# Tuning a nanobody against a Streptomyces PASTA domain-containing protein

The target is a PASTA domain-containing protein from Streptomyces, possibly just one domain of it. The site spans a helical region and a mostly looped stretch later in the chain. All structures and outcomes here are model predictions, untested by experiment.

Target sequence: MSDSHFTTTVPAPPDSDPFWGSPPHGQVKEWLQGNGIDLRIPRRDITVTGPPGDRTIQYTGFVLAADGHIQSDASGEPLTEKRAAPCLVEPPAAVTKEAA

Starting nanobody: QVQLQESGGGLVQPGGSLRLSCAASGLSSTYYFMSWYRQAPGKERELVATTGYSNTVTQYADSVKGRFTISRDNAKNTVSLQMNSLKPEDTAVYYCNLRARVGGRVYNYWGQGTQVTVSS

Predicted complex (target, then binder):
Amino acid sequence: MSDSHFTTTVPAPPDSDPFWGSPPHGQVKEWLQGNGIDLRIPRRDITVTGPPGDRTIQYTGFVLAADGHIQSDASGEPLTEKRAAPCLVEPPAAVTKEAA
Amino acid sequence: QVQLQESGGGLVQPGGSLRLSCAASGLSSTYYFMSWYRQAPGKERELVATTGYSNTVTQYADSVKGRFTISRDNAKNTVSLQMNSLKPEDTAVYYCNLRARVGGRVYNYWGQGTQVTVSS
Repeated sequence: MSDSHFTTTVPAPPDSDPFWGSPPHGQVKEWLQGNGIDLRIPRRDITVTGPPGDRTIQYTGFVLAADGHIQSDASGEPLTEKRAAPCLVEPPAAVTKEAA
Repeated sequence: QVQLQESGGGLVQPGGSLRLSCAASGLSSTYYFMSWYRQAPGKERELVATTGYSNTVTQYADSVKGRFTISRDNAKNTVSLQMNSLKPEDTAVYYCNLRARVGGRVYNYWGQGTQVTVSS
């Protein structure tokens, strides 16, 4: 498979999984924060696309009110929107590649 | 406002070692990437290594893996590159780089560079 375009996902194992609080988990958090992504996000929607040196992080973010609380839609579910950020450095190994 | 100053370059024989250092000033955030790049005459600037705050986001160019080590000392606001088993093809100007995205804005700062020459 070509590495010029690929999709990767942030791991989202069950709450009891030792991934949470592990060094790989810390790598993902720092990578997101350095790219300007608020850690209050649905992690399973994070993908990285594009060629080396020109990648984009695509994710779903929560819509926040001015006081920082997560807004709700008409049904009472968290309000979300699709977002993109430039990928400043390659994602860490804990971010799983999918076949192109 | 952010300033990066490299040091530690010089002339060394093949097989020798050097340690580059980059001092950062004007920083207020802990969530940024620091990298070393290099550029040899007539070549494009290439990434050598990258690290994040906790040294947990580490990336190396294939040509330097096993020979170079990037590390970061947050108490001193420095990033270092330990270069062992140096080869003539490592000859280049080495640049320190800081990248972050804060409040939707991308910050990308470069140092002035430090020359590394590997020659008999």

Numbering is sequential along each chain rather than by an antibody scheme. All swaps are in the binder.

## 1. V57Y and R99K

Do V57Y in CDR2 and R99K in CDR3 make the binder stickier? The starting design has no reliable pose, so neither old residue has known contacts.

Yes, it is predicted to be far stickier and becomes the running best. Y57 lies against target E30, W31, V89 and P92, hydrogen-bonding through its backbone to E30 and also to the E90 backbone. K99 rests on target L88. The tyrosine plausibly bridges the site's two halves, though neither swap is tested alone.

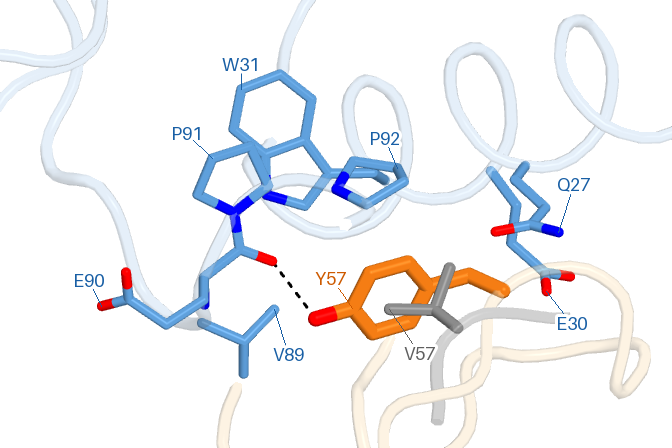
V57Y near target E30, W31, V89 and P92, with the old side chain gray, the new one orange and target residues blue. The close-ups each come from a single predicted structure, whose polar contacts are dashed; the discussion ignores those that don't recur across predictions.

## 2. F33R and R101N

Could F33R and R101N boost affinity? F33 in CDR1 nestles against target W31, G34, N35, L88 and V89. R101 in CDR3 touches target N35, A85 and P86 and hydrogen-bonds to the N35 and G36 backbones.

No, predicted binding falls sharply, and no dependable pose remains. A charge probably suits F33's largely nonpolar patch poorly.

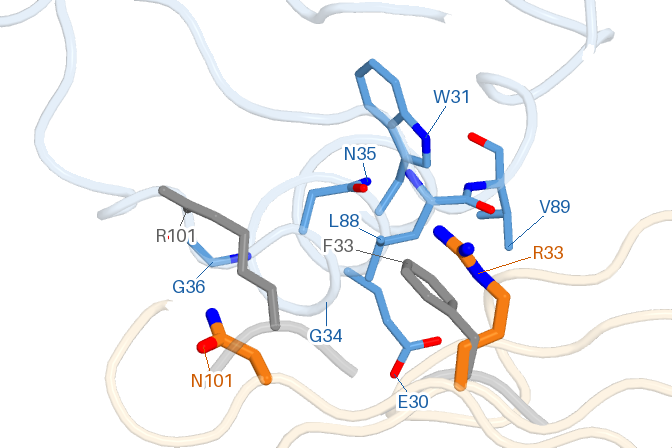
F33R and R101N, overlaid on the earlier pose, near target W31, N35 and L88.

## 3. N55G and A100Y

Suppose N55G and A100Y go in: is that an upgrade? N55 only grazes target E30, and A100 target L88.

Yes, a predicted upgrade, and both swaps are kept. G55 still grazes E30, and Y100 brushes target G34 and L88. Meanwhile, binder Y53 gains contact with target E30 and a hydrogen bond to Q33. Glycine may help CDR2 settle against the helix.

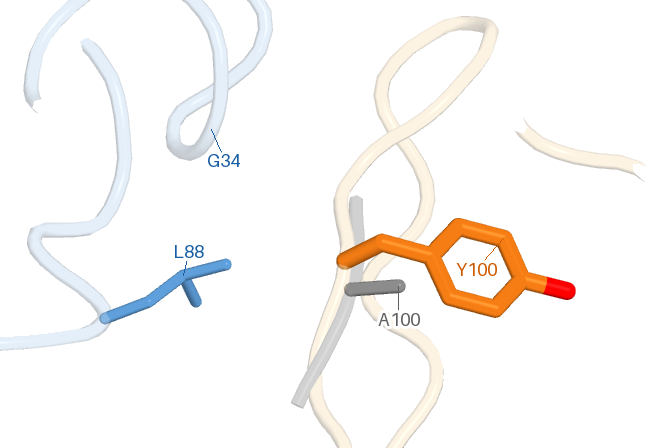
A100Y beside target G34 and L88.

## 4. Y31T, Y32W, Y57R and R101E

Do Y31T, Y32W, Y57R and R101E make it stickier? Y31 touches and hydrogen-bonds to target Q33, Y32 skims target G34, Y57 bridges the site, and R101 reaches target N35, A85 and P86.

No, it is predicted to be far less sticky, with no credible pose. Losing the Y57 ring is one plausible cause among several.

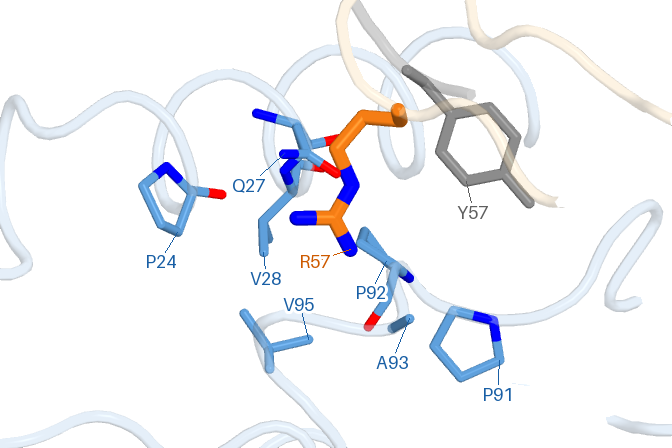
Y57R, overlaid on the earlier pose, near target Q27, P91 and P92.

## 5. Y53S, T56I, T58I and R101A

Could Y53S, T56I, T58I and R101A strengthen binding? Y53 hydrogen-bonds to target E30 and Q33. T56 lies on target G26, Q27 and E30, and T58 grazes Q27. R101 touches target N35, A85 and P86.

Yes, predicted binding improves, giving a new running best. I56 covers target G26 and Q27 and keeps a backbone bond to E30. A101 touches target N35 and bonds backbone to backbone with G34. S53 hardly meets the target, and I58 has no lasting contact. That new backbone bond may help, and the large side chains at 53 and 101 appear dispensable.

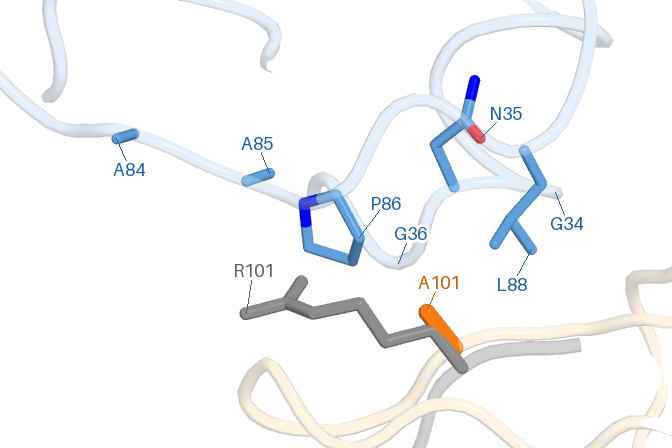
R101A near target G34, N35 and P86.

## 6. F33Y and A101R

Would F33Y with A101R be an upgrade? F33 sits on the target patch around W31 and L88, and A101 meets target G34 and N35.

No, the prediction is a wash, so the running best stands. Y33 keeps the packing and adds hydrogen bonds to the target's W31 and N35 backbones. R101 adds bonds to target N35 and G36 and touches P86, while binder Q59 reaches target P92. The cost of stripping water from polar groups may cancel these gains.

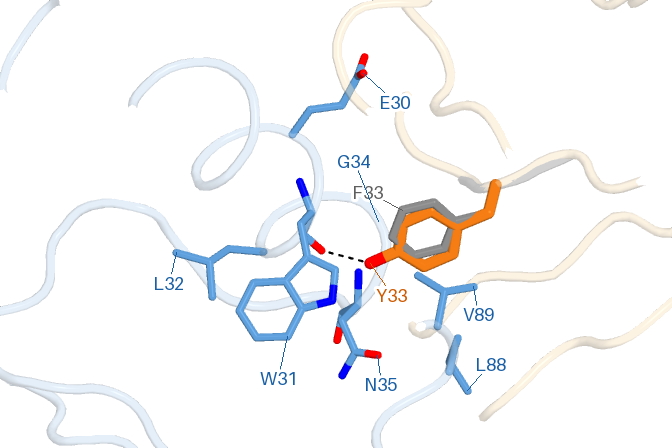
F33Y among target W31, N35, L88 and V89.

## 7. Y31K and F33N

Is the binder stickier with Y31K and F33N? Y31 hydrogen-bonds to target Q33, and F33 covers target W31, L88 and V89.

No, it is modelled as much less sticky and finds no reliable pose. Both rings are gone, and small, polar asparagine probably cannot cover the nonpolar patch.

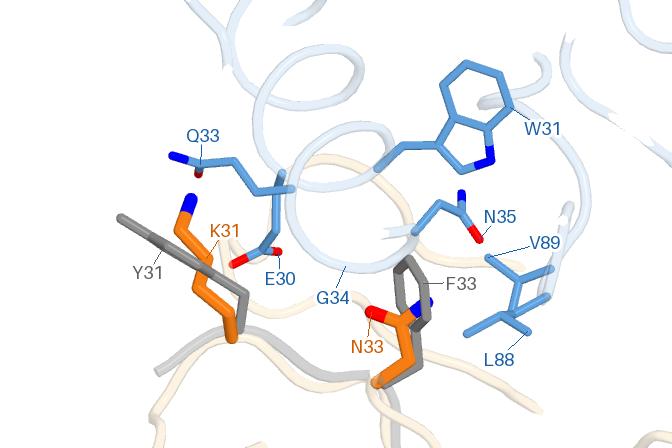
F33N and Y31K, overlaid on the earlier pose, near target W31, Q33 and L88.

## 8. F33T and Y100W

Could F33T and Y100W raise affinity? F33 presses against the target's W31 patch, while Y100 only brushes target G34 and L88.

No, expected affinity drops steeply, and the pose becomes uncertain. Threonine is likely too short to replace the ring, though the bulkier tryptophan could also interfere.

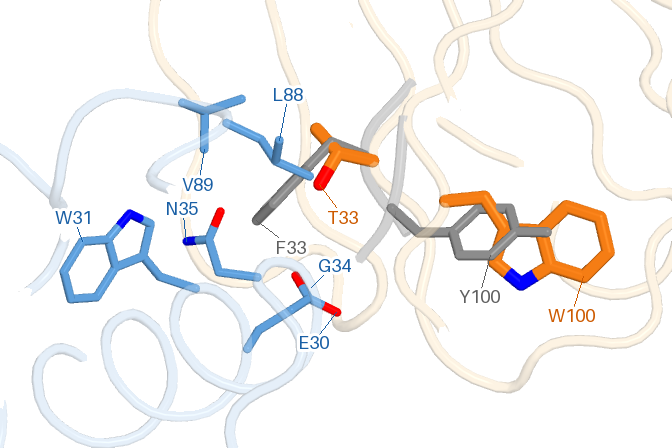
F33T and Y100W, overlaid on the earlier pose, near target W31, G34 and L88.

## 9. F33Y and I56K

Suppose F33Y comes with I56K: does binding gain? F33 occupies the target's W31 patch, and I56 rests on target G26 and Q27.

No, this is a large predicted downgrade. Y33 packs as before and hydrogen-bonds to target W31 and N35, and binder A101 reaches target P86. K56 keeps the backbone bond to target E30 and touches G26 and E30, but leaves Q27. Since F33Y appears tolerated in variant 6, suspicion falls on lysine, which may cover the helix less well than isoleucine.

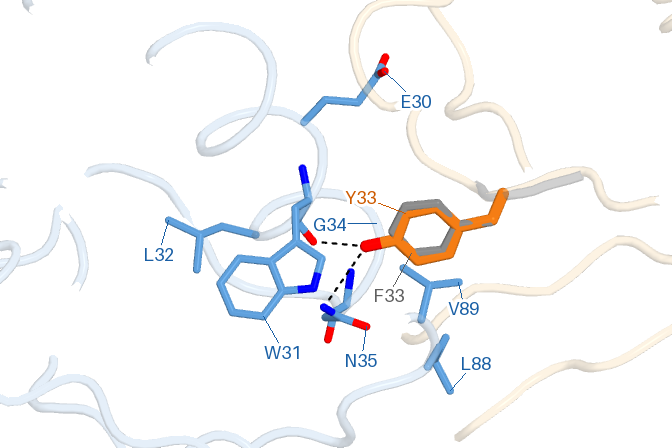
F33Y beside target W31, G34, N35 and V89.

## 10. Y32F, F33N, S53A and G55S

Do Y32F, F33N, S53A and G55S add stickiness? F33 has broad contact around target W31. Y32 just skims target G34, as S53 and G55 do E30.

No, predicted binding is far weaker, without a trustworthy pose. The other swaps are chemically mild, so losing the F33 ring is the likeliest cause.

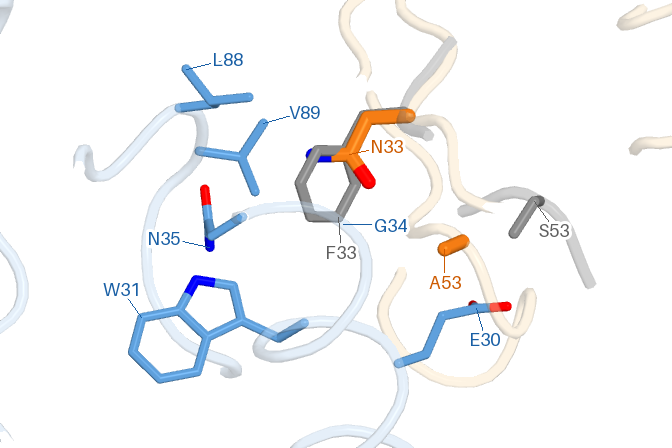
F33N and S53A, overlaid on the earlier pose, near target E30, W31 and L88.

## 11. Y31F and K99Y

Could Y31F and K99Y boost binding? Y31 touches and hydrogen-bonds to target Q33, and K99 leans on target L88.

No, the prediction is plainly weaker. F31 still touches Q33 but has no hydroxyl to bond with it. Y99 keeps the L88 contact and adds a bond to its backbone. The lost bond may matter more than the new one, or tyrosine may fit less well at 99.

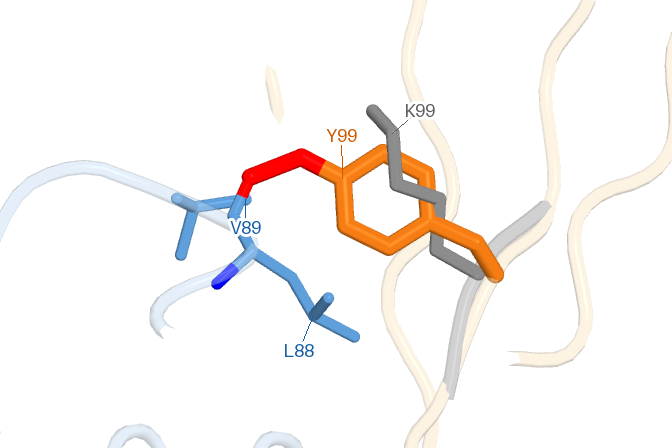
K99Y beside target L88 and V89.

## 12. S53R and G55R

Would S53R and G55R be an upgrade? Both old residues sit at the fringe of target E30.

No, they are a major predicted downgrade. R53 gains a backbone bond to E30 and R55 only grazes it, with no salt bridge appearing despite the opposite charges. The contacts do not explain the drop, though two long side chains might strain the loop.

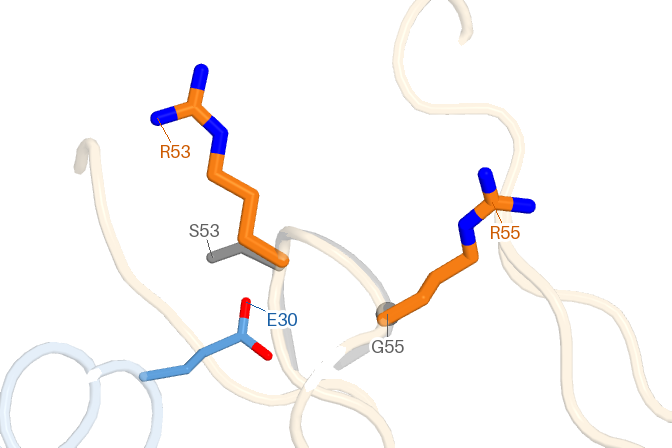
S53R and G55R near target E30.

## 13. Y31T and Y57L

Do Y31T and Y57L make a stickier binder? Y31 bonds to target Q33, while Y57 spans target E30, W31, V89, E90 and P92.

No, it is computed to be far less sticky. T31 still touches Q33 and bonds to its backbone. L57 keeps target E30, W31 and P92 and adds Q27, but loses V89 and the E90 bond. Binder Q59 moves its bond from the target's P91 backbone to that of E90, and binder A101 reaches target P86. Leucine probably bridges the site less fully than tyrosine, though Y31T may contribute.

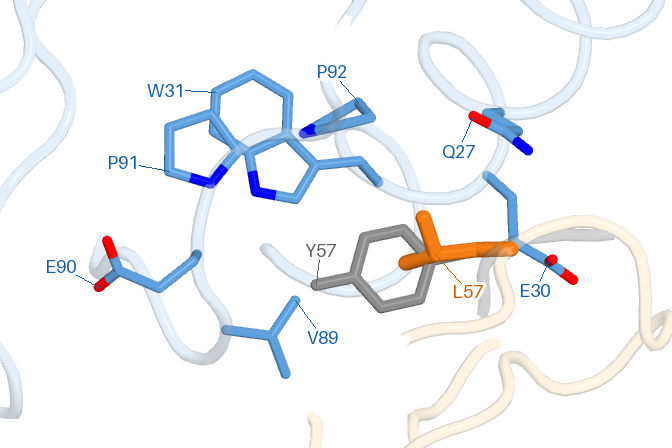
Y57L near target Q27, E30, W31 and P92.

## 14. Y31F, F33N, G52Y and S53T

Could Y31F, F33N, G52Y and S53T improve affinity? Y31 bonds to target Q33, F33 covers the target's W31 patch, and G52 and S53 lightly touch target E30.

No, predicted affinity falls a long way, and no firm pose emerges. As in every variant lacking a ring at 33, that loss is suspect, and Y52 may add crowding.

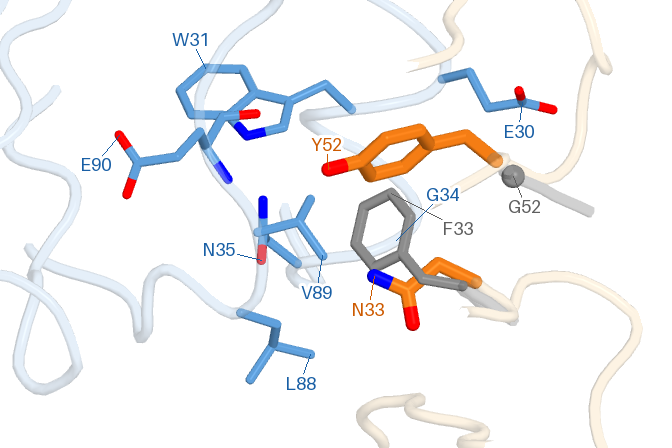
F33N and G52Y, overlaid on the earlier pose, near target E30, W31 and V89.

## 15. S53G, S54N, G55D and Y57W

Suppose CDR2 takes S53G, S54N, G55D and Y57W: is that better? S54 hydrogen-bonds to target E30 through both backbone and side chain, S53 and G55 graze it, and Y57 bridges the site.

No, it is a severe predicted downgrade, and the pose moves. Binder positions 53 to 55 lose steady contact, W57 lands on target G36, and binder Q59 loses its bond to target P91. D55 may repel target E30, and tryptophan may not fit tyrosine's place.

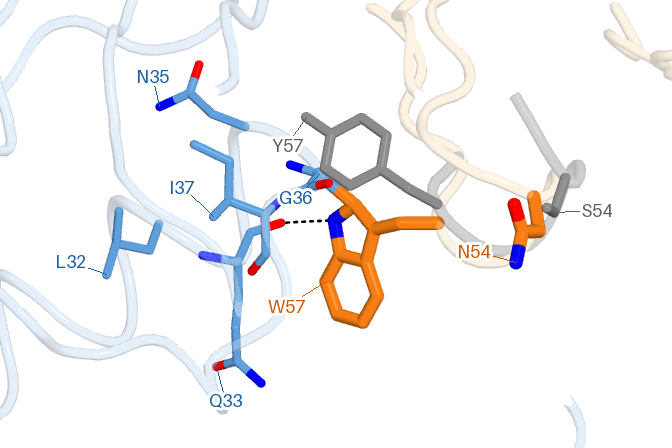
Y57W and S54N near target Q33, N35 and G36, with the old binder overlaid on the new pose.

## 16. Y31F, S53I, S54E and A101G

Is it stickier with Y31F, S53I, S54E and A101G? Y31 bonds to target Q33, S53 grazes target E30, S54 bonds to E30, and A101 meets target G34 and N35.

No, it is predicted to be much less sticky. F31 loses the Q33 bond, I53 still only grazes E30, and G101 keeps the G34 bond but leaves N35. E54 retains the backbone bond to E30 but replaces serine's side-chain bond with a like charge, which is probably unfavorable.

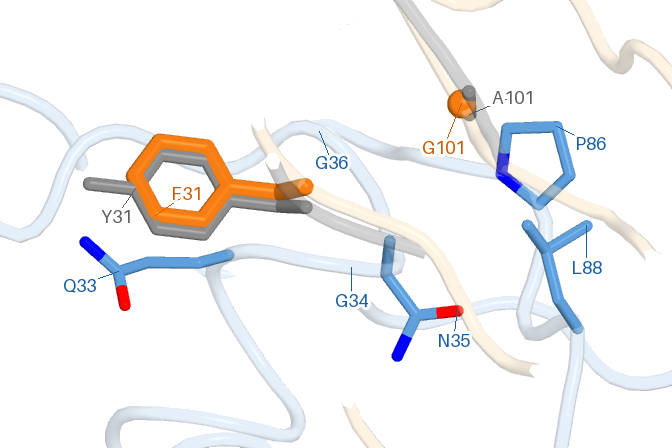
A101G and Y31F near target Q33, G34 and N35.

## What this target wants

Variant 5 is the best overall, carrying Y53S, N55G, T56I, V57Y, T58I, R99K, A100Y and R101A. It has a confident modelled interface and is predicted to bind far better than the start.

Final nanobody: QVQLQESGGGLVQPGGSLRLSCAASGLSSTYYFMSWYRQAPGKERELVATTGSSGIYIQYADSVKGRFTISRDNAKNTVSLQMNSLKPEDTAVYYCNLKYAVGGRVYNYWGQGTQVTVSS

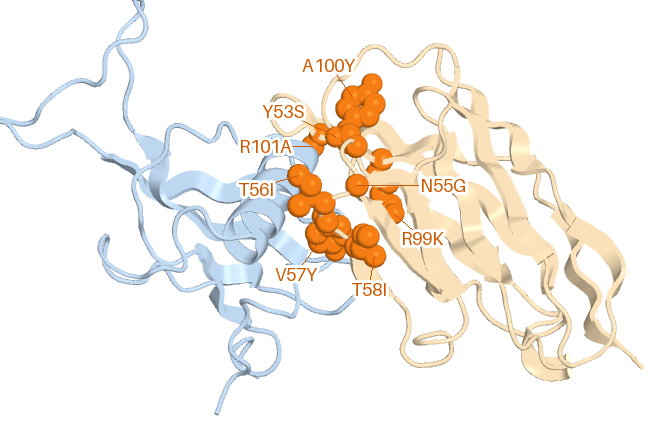
The final complex, with the target pale blue, the binder pale orange and side chains that differ from the start as orange spheres.

Because the swaps come in groups, each position's preference is an inference. The predictions favor two aromatic anchors on the binder: phenylalanine, or perhaps tyrosine, at 33 against target W31, L88 and V89, and tyrosine at 57 linking the target's helix to its E90 and P92.

They also favor hydrogen bonds to target E30 from binder S54 and the backbones of I56 and Y57, with small residues at 53 and 55 and a nonpolar one at 56. Binder Y31 bonds to target Q33, and binder Q59 to the target's P91 backbone. In CDR3, K99 and V106 cover target L88, V106 also reaches P86, and alanine suffices at 101 for a backbone bond to target G34.

The predictions argue against losing the ring at 33, replacing Y31 or Y57, and putting charges of either sign at binder positions 53 to 56. Extra hydrogen bonds alone do not reliably improve predicted binding.